Reshaping a minibinder against isopentenyl-diphosphate delta-isomerase

An arginine stands on a strand of the target, type 1 isopentenyl-diphosphate delta-isomerase from Paucidesulfovibrio gracilis, bringing positive charge to a site rich in aromatic and aliphatic side chains. An 88-residue helical minibinder lies across it. All structures and binding outcomes here are computed, and none has been measured.

Target sequence: MDRGNRSLMVMRVSEIHRQLLPHRSVVVLVFRQDGKLYLQKRSHKKNVFPGRWDISTCGHVRPFEGTVDTAERKLEHELNIRADRLKFVRHLAATPGTGFEFTSLYALERVNEQVEPNPQEVGEGYFYSAEEIQYLVREFRELLTPRLVYLWEEGIPFPVWESV

Starting binder: MSKEEEFLKKVESIFKKLDSSNLSEDYKPILKYFALAFFLLYKMGKMSSEDFDKHFDVVLKAKEAGERDTKYYDKLFNLLYETYMKNQ

In silico complex, binder last:
Amino acid sequence: MDRGNRSLMVMRVSEIHRQLLPHRSVVVLVFRQDGKLYLQKRSHKKNVFPGRWDISTCGHVRPFEGTVDTAERKLEHELNIRADRLKFVRHLAATPGTGFEFTSLYALERVNEQVEPNPQEVGEGYFYSAEEIQYLVREFRELLTPRLVYLWEEGIPFPVWESV
Amino acid sequence: MSKEEEFLKKVESIFKKLDSSNLSEDYKPILKYFALAFFLLYKMGKMSSEDFDKHFDVVLKAKEAGERDTKYYDKLFNLLYETYMKNQ
Repeated sequence: MDRGNRSLMVMRVSEIHRQLLPHRSVVVLVFRQDGKLYLQKRSHKKNVFPGRWDISTCGHVRPFEGTVDTAERKLEHELNIRADRLKFVRHLAATPGTGFEFTSLYALERVNEQVEPNPQEVGEGYFYSAEEIQYLVREFRELLTPRLVYLWEEGIPFPVWESV
Repeated sequence: MSKEEEFLKKVESIFKKLDSSNLSEDYKPILKYFALAFFLLYKMGKMSSEDFDKHFDVVLKAKEAGERDTKYYDKLFNLLYETYMKNQ
């Protein structure tokens, strides 16, 4: 029995009953053609972690909404991107590291350089290299959301491809 | 054998099949969660035996399809939501 399975097996029946409405989130990794990852600085109007740097876009899955639909909705709402080549990356179980939410990761690769984020949701955004993000996580962790730090430490799969 | 015993055997069987599968280590505990959650809802009287059979079949289909086909992944969550709505 693996570690994830043991965690589920020790959960009490009353705790399972309280979790009849599991929470889901979607994360979309937006990569530019040069392989850099888009990070957003959350709007100061946000209730949770205002002004911190976060993954490209993310959001809660609505009841009865699919994860692909959620990814497309968040890309459009926050980043004004209409997805046409959304790639599935993986599903993560609900753990303390995911904030007890089941999390689905998607990637959008080879995006045009001009991302025009929605200023109601996003304070600013930039494409960062893996080295730059590692520096931020190491030296300026308090400026980042816990979600960005967790995903980084789990290993974000940066694309590797050559120019054609 | 009782329905409860039959259903427990199904859960034990899929746990073994998941442990031996080539599915990702991130996906296996998710499917185990649903198999267990549906069984416990049946035991608590929150899910009929007929619904358990239907919902467990979706767990089996999710295993067969793999995590890249998110149709069954999404459906599993919808089935929990429907069960919640029925029991309000």

The arginine is target Arg24. The binder meets the site mainly through its second and fourth helices and the loop preceding the fourth. Each variant is made from the running best, initially the starting binder, and its replacements are carried forward only if it does better.

Introducing phenylalanine 15 to leucine into the binder keeps its predicted affinity about the same. The first-helix ring rests on target Met9, whereas leucine finds no lasting partner, so this contact appears dispensable.

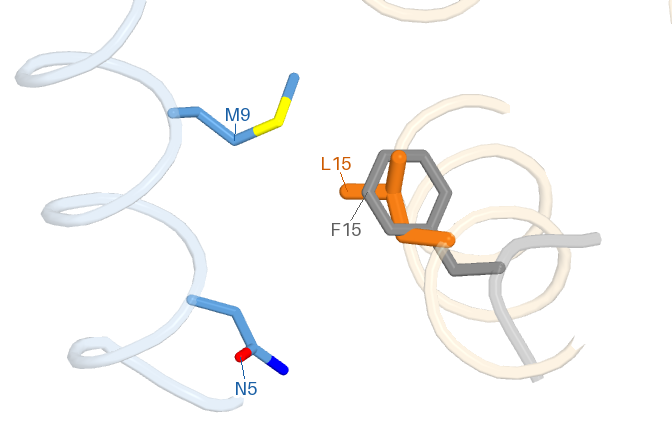
Phenylalanine 15 to leucine near target Asn5 and Met9, with the old side chain gray, the new one orange and target residues blue. Dashes in these pictures mark polar contacts in a single prediction; the description keeps to bonds found in a majority of the models.

The tyrosine 73 to glutamine variant is predicted to bind far worse and is dropped. On the fourth helix, tyrosine lies against target Thr67 and His91. Glutamine hydrogen-bonds to His91 but loses that packing, and the binder shifts. A flexible amide seems a poor substitute for the ring.

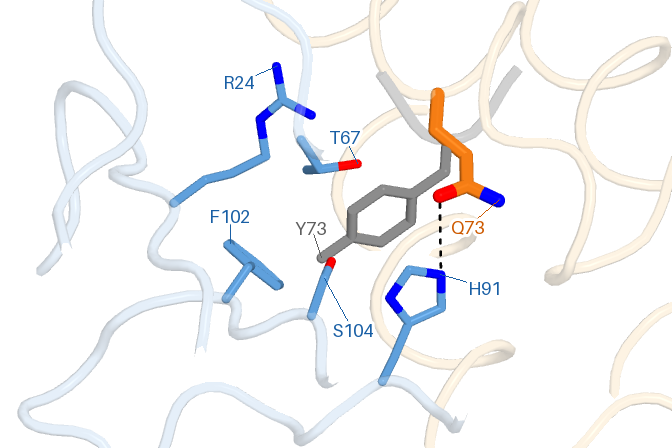
Tyrosine 73 to glutamine among target Arg24, Thr67, His91 and Phe102.

Once aspartate 26 to methionine is made, the modelled binder grips about as tightly as the running best does. This second-helix position trades a salt bridge with target Arg90 for packing against target Ile156. Binder Glu67 loses its backbone hydrogen bond to target His91 but settles against Arg90 and His91, so gains may offset losses.

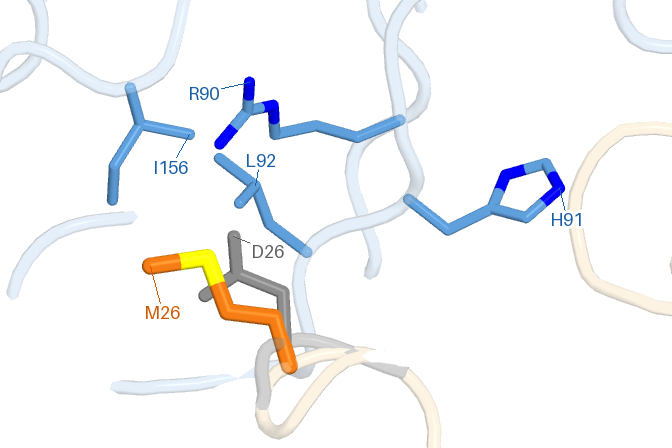
Aspartate 26 to methionine near target Arg90, His91 and Ile156.

Glutamate 25 to glycine, together with isoleucine 30 to valine, hurts computed binding. Position 25 has no steady contact either way. Isoleucine touches target His91, Ala93 and Phe102, and the shorter valine misses His91. Either that gap or glycine's tendency to loosen a helix could be responsible.

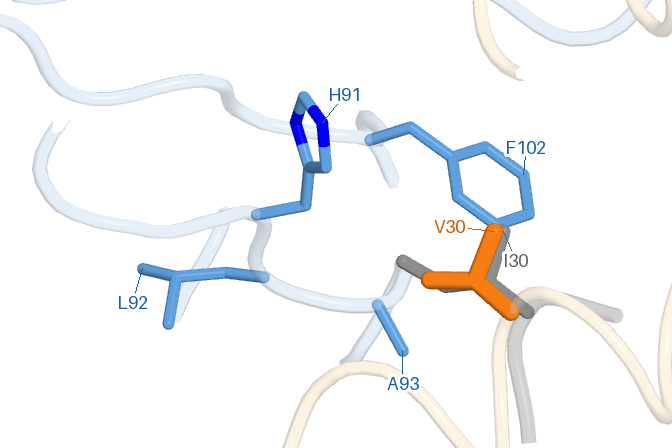
Isoleucine 30 to valine beside target His91, Ala93 and Phe102.

Predicted binding under glutamate 67 to leucine is severely impaired. The loop glutamate lies on target Phe88, and its backbone hydrogen-bonds to target His91. Leucine only grazes them, and neighbouring binder Arg68 also leaves Phe88, suggesting that glutamate helps seat the whole loop.

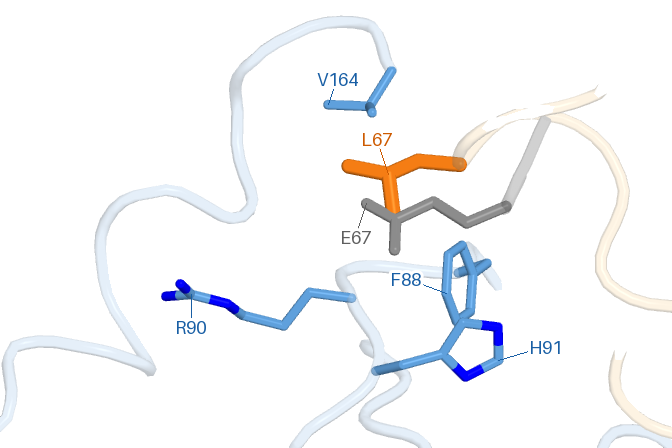
Glutamate 67 to leucine near target Phe88, Arg90 and His91.

Introducing aspartate 74 to leucine and glutamate 82 to aspartate sharply lowers predicted affinity, leaving no reliable placement for the binder. On the fourth helix, Asp74 forms a salt bridge with target Arg24 and hydrogen bonds with target Thr67, while Glu82 leans on target Phe64. Leucine cannot supply those polar bonds, a plausible cause, although the two replacements are not separated.

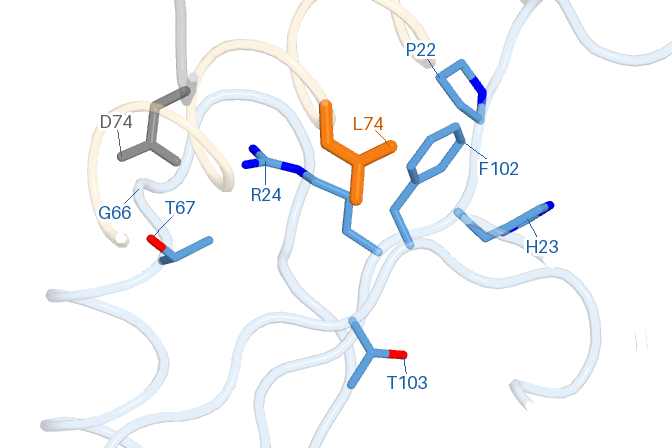
Aspartate 74 to leucine, overlaid on the earlier pose, near target Arg24, Gly66 and Thr67.

The variant combining isoleucine 30 to threonine with leucine 36 to tyrosine is dropped, with much weaker predicted binding. Threonine retains only target Phe102 of isoleucine's partners, and position 36, also on the second helix, moves from target Met9 to Met11. Like valine, threonine covers less surface than isoleucine, though the bulky tyrosine may share the blame.

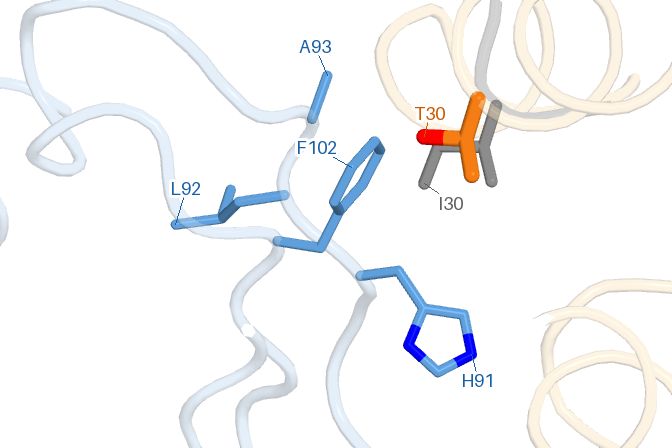
Isoleucine 30 to threonine beside target His91, Ala93 and Phe102.

Once proline 29 to lysine and arginine 68 to lysine are made, the modelled binder grips more tightly, and this variant becomes the running best. Proline barely reaches target Leu8, whereas Lys29 packs against target Ala93, and binder Asp26 gains a hydrogen bond to that alanine's backbone. Loop position 68 stays on target Phe88. Removing proline may let the second helix sit better, but neither replacement can be credited alone.

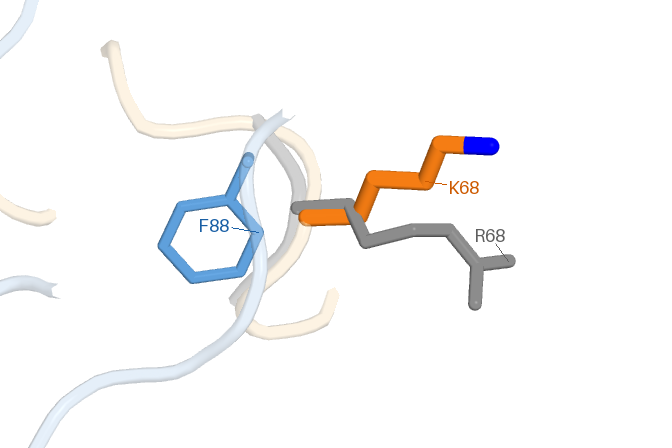
Arginine 68 to lysine beside target Phe88.

Leucine 40 to tryptophan, paired with glutamate 67 to threonine, badly hurts computed binding. On the second helix, tryptophan keeps target Ile16 but loses Val13. Threonine stays on target Phe88 without glutamate's hydrogen bonds to His91, and binder Lys68 comes off Phe88. The loop's disruption echoes that seen with leucine at 67, though tryptophan may contribute.

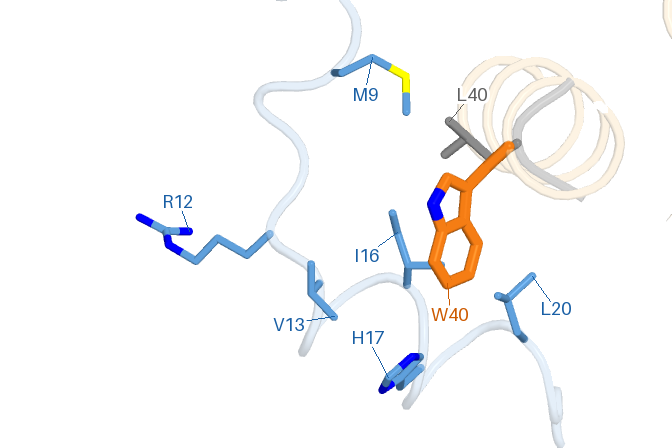
Leucine 40 to tryptophan near target Val13, Ile16 and Leu20.

Predicted binding under leucine 36 to aspartate is improved, making this the running best. Leucine touches target Met9 and Arg12, whereas aspartate has no stable partner, and binder Asp26 gains packing on target Ala93. The contacts do not readily explain the gain. A negative charge near Arg12 might help, but no salt bridge appears.

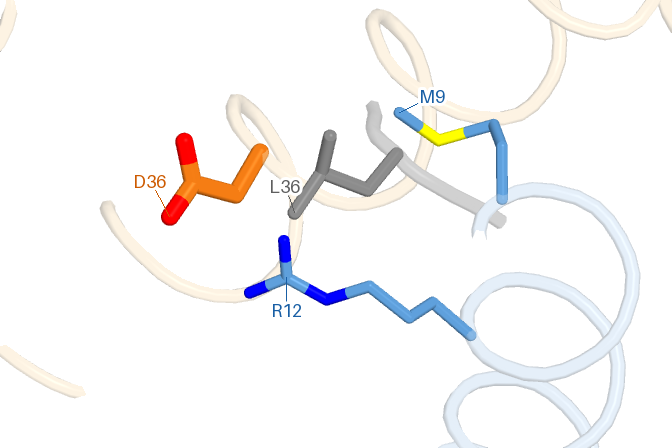
Leucine 36 to aspartate near target Met9 and Arg12.

Introducing phenylalanine 77 to isoleucine and leucine 80 to glutamine into the fourth helix greatly lowers predicted affinity. Phenylalanine spans target Pro22, Arg24 and Phe102, but isoleucine reaches only Arg24, and binder Asp74 loses its salt bridge. Position 80 moves from target Leu20 to Leu21. The ring may brace the charged pair, although glutamine's polarity could also be costly.

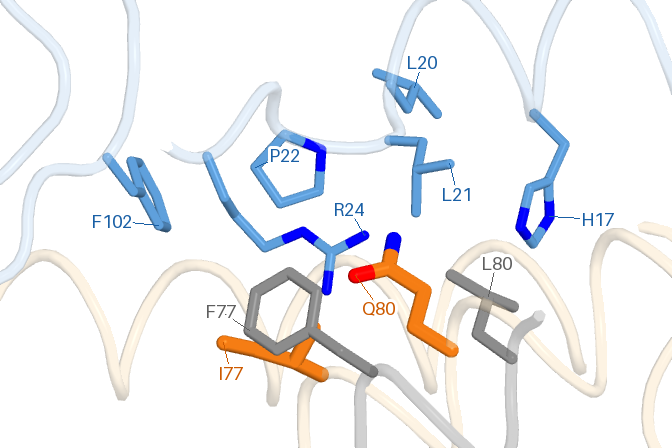
Phenylalanine 77 to isoleucine and leucine 80 to glutamine near target Leu20, Leu21, Pro22, Arg24 and Phe102.

The tyrosine 84 to phenylalanine variant brings no predicted gain or loss. Late in the fourth helix, the ring keeps target Leu21 and exchanges His17 for Leu20, so the hydroxyl seems unnecessary. Elsewhere, binder Asp26 approaches the like-charged target Glu154 without an evident net penalty.

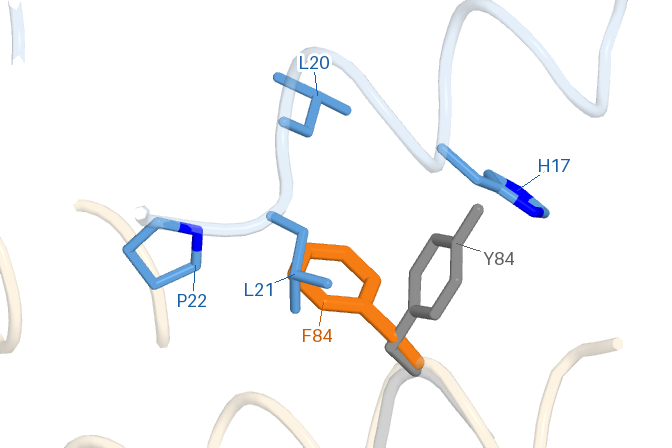
Tyrosine 84 to phenylalanine beside target His17, Leu20 and Leu21.

Once lysine 29 to arginine and tyrosine 73 to phenylalanine are made, the modelled binder grips far more loosely than the running best does. Arginine maintains the contact with target Ala93. Phenylalanine keeps target His91 but loses Thr67, and the pose moves. Tyrosine's hydroxyl may supply needed reach, though an effect of arginine cannot be excluded.

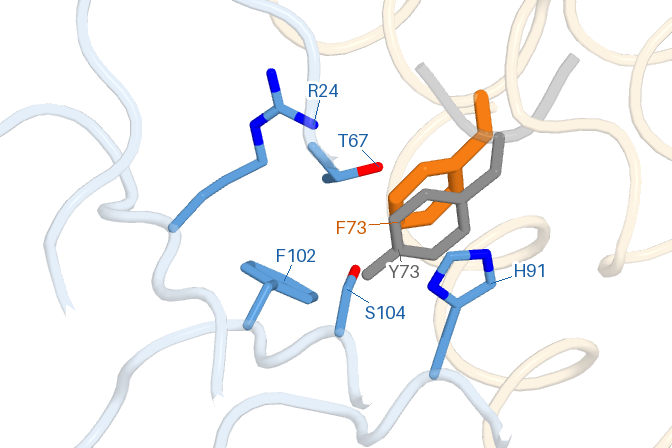
Tyrosine 73 to phenylalanine among target Thr67, His91 and Phe102.

Aspartate 74 to glutamate hurts computed binding severely, and no dependable pose emerges. Aspartate pairs with target Arg24, rests against Gly66 and hydrogen-bonds to the backbone of Thr67. Glutamate has the same charge and one more methylene, so this spot apparently demands the right length as well.

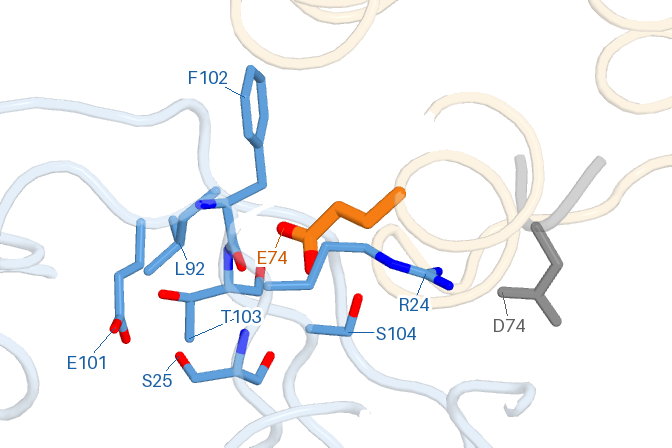
Aspartate 74 to glutamate, overlaid on the earlier pose, near target Arg24, Phe102 and Ser104.

Predicted binding under leucine 40 to isoleucine is preserved. Both side chains pack against target Ile16, suggesting that this hydrophobic contact tolerates different branching at equal size.

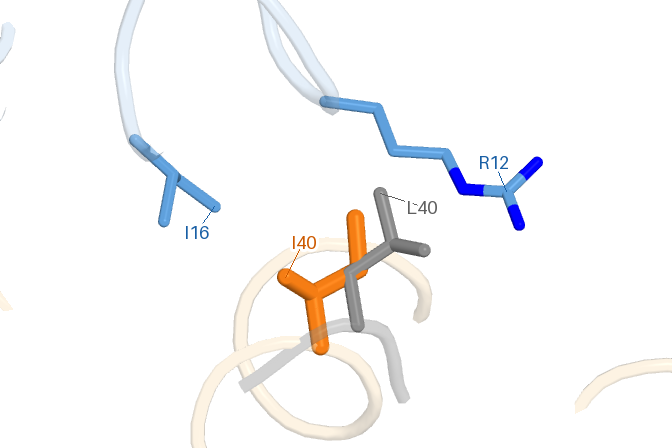
Leucine 40 to isoleucine near target Arg12 and Ile16.

Introducing glutamate 67 to lysine steeply lowers predicted affinity. Lysine still touches target Phe88, but the hydrogen bonds to target His91 vanish, binder Lys68 leaves Phe88 and the binder shifts. Since uncharged leucine also fares badly, charge reversal is unlikely to be the whole explanation.

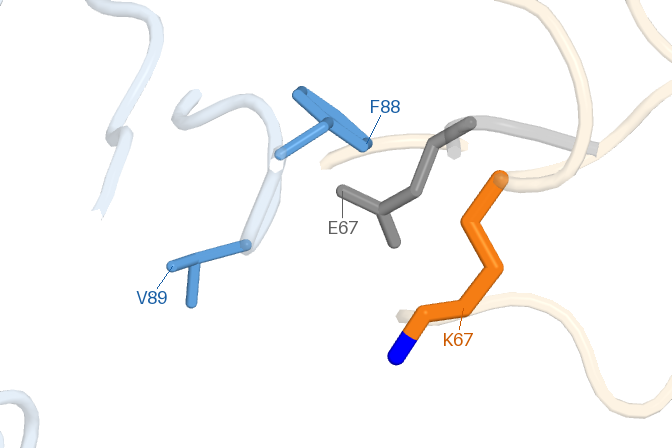
Glutamate 67 to lysine near target Phe88 and Val89, with the old binder overlaid on the new pose.

The tyrosine 73 to tryptophan variant is predicted to bind much worse and is dropped. The larger ring touches target Arg24, His91 and Phe102 and hydrogen-bonds to Ser104, while binder Asp26 loses its packing on target Ala93. Like glutamine and phenylalanine, it gives up target Thr67, so a specific fit seems to matter more than added contacts.

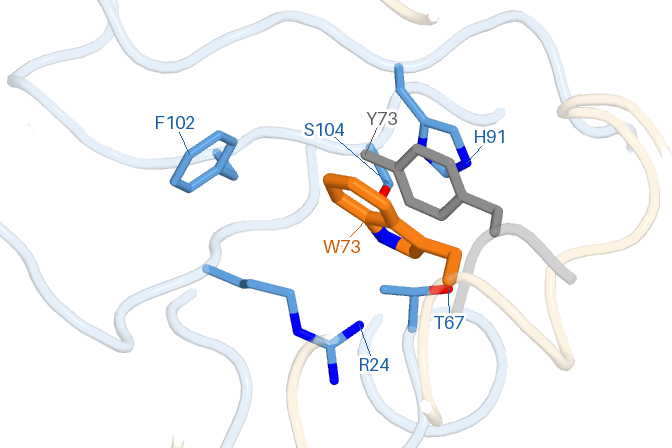
Tyrosine 73 to tryptophan among target Arg24, Thr67, His91, Phe102 and Ser104.

Once glutamate 67 to methionine is made, the modelled grip is far looser than that of the running best. Methionine packs on target Phe88 and Arg90, but the His91 hydrogen bonds disappear, binder Lys68 lifts off Phe88 and the pose changes. Similar length evidently does not substitute for glutamate's carboxylate.

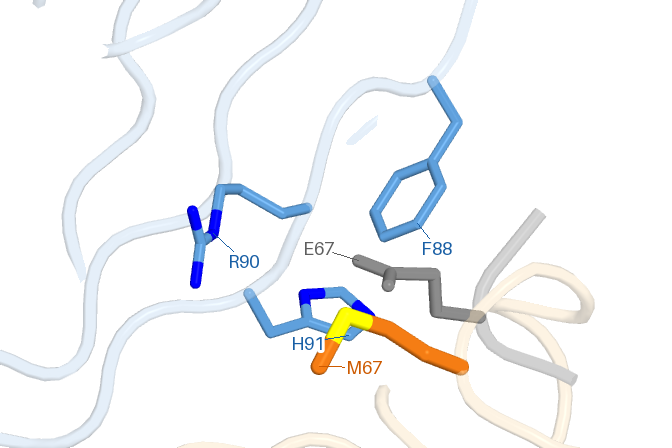
Glutamate 67 to methionine near target Phe88, Arg90 and His91.

The best design overall carries proline 29 to lysine, leucine 36 to aspartate and arginine 68 to lysine. It is predicted to bind better than the start, with a confidently modelled interface.

Final binder: MSKEEEFLKKVESIFKKLDSSNLSEDYKKILKYFADAFFLLYKMGKMSSEDFDKHFDVVLKAKEAGEKDTKYYDKLFNLLYETYMKNQ

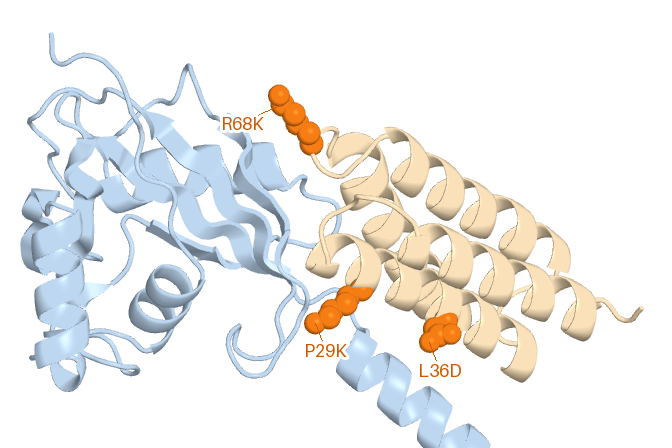
The final complex, with the target pale blue, the binder pale orange and side chains that differ from the start as orange spheres.

The predictions favor a binder that offers this target a short acid, Asp74, for target Arg24 and the Thr67 backbone. They favor binder Tyr73 bridging target Thr67 and His91, and binder Glu67 fastening the loop to target Phe88 and His91. Evidence from paired replacements also supports binder Phe77 over target Pro22, Arg24 and Phe102, binder Ile30 against target Ala93 and Phe102, and lysines at binder positions 29 and 68.

The edges appear more forgiving: binder position 40 accepts leucine or isoleucine, 84 takes tyrosine or phenylalanine, 15 and 26 tolerate the replacements tried, and 36 prefers aspartate to leucine. The changes to avoid, by these predictions, are lengthening Asp74 or removing its charge, resizing Tyr73, stripping the carboxylate from Glu67 and, less certainly, shrinking the hydrophobic side chains at 30 and 77.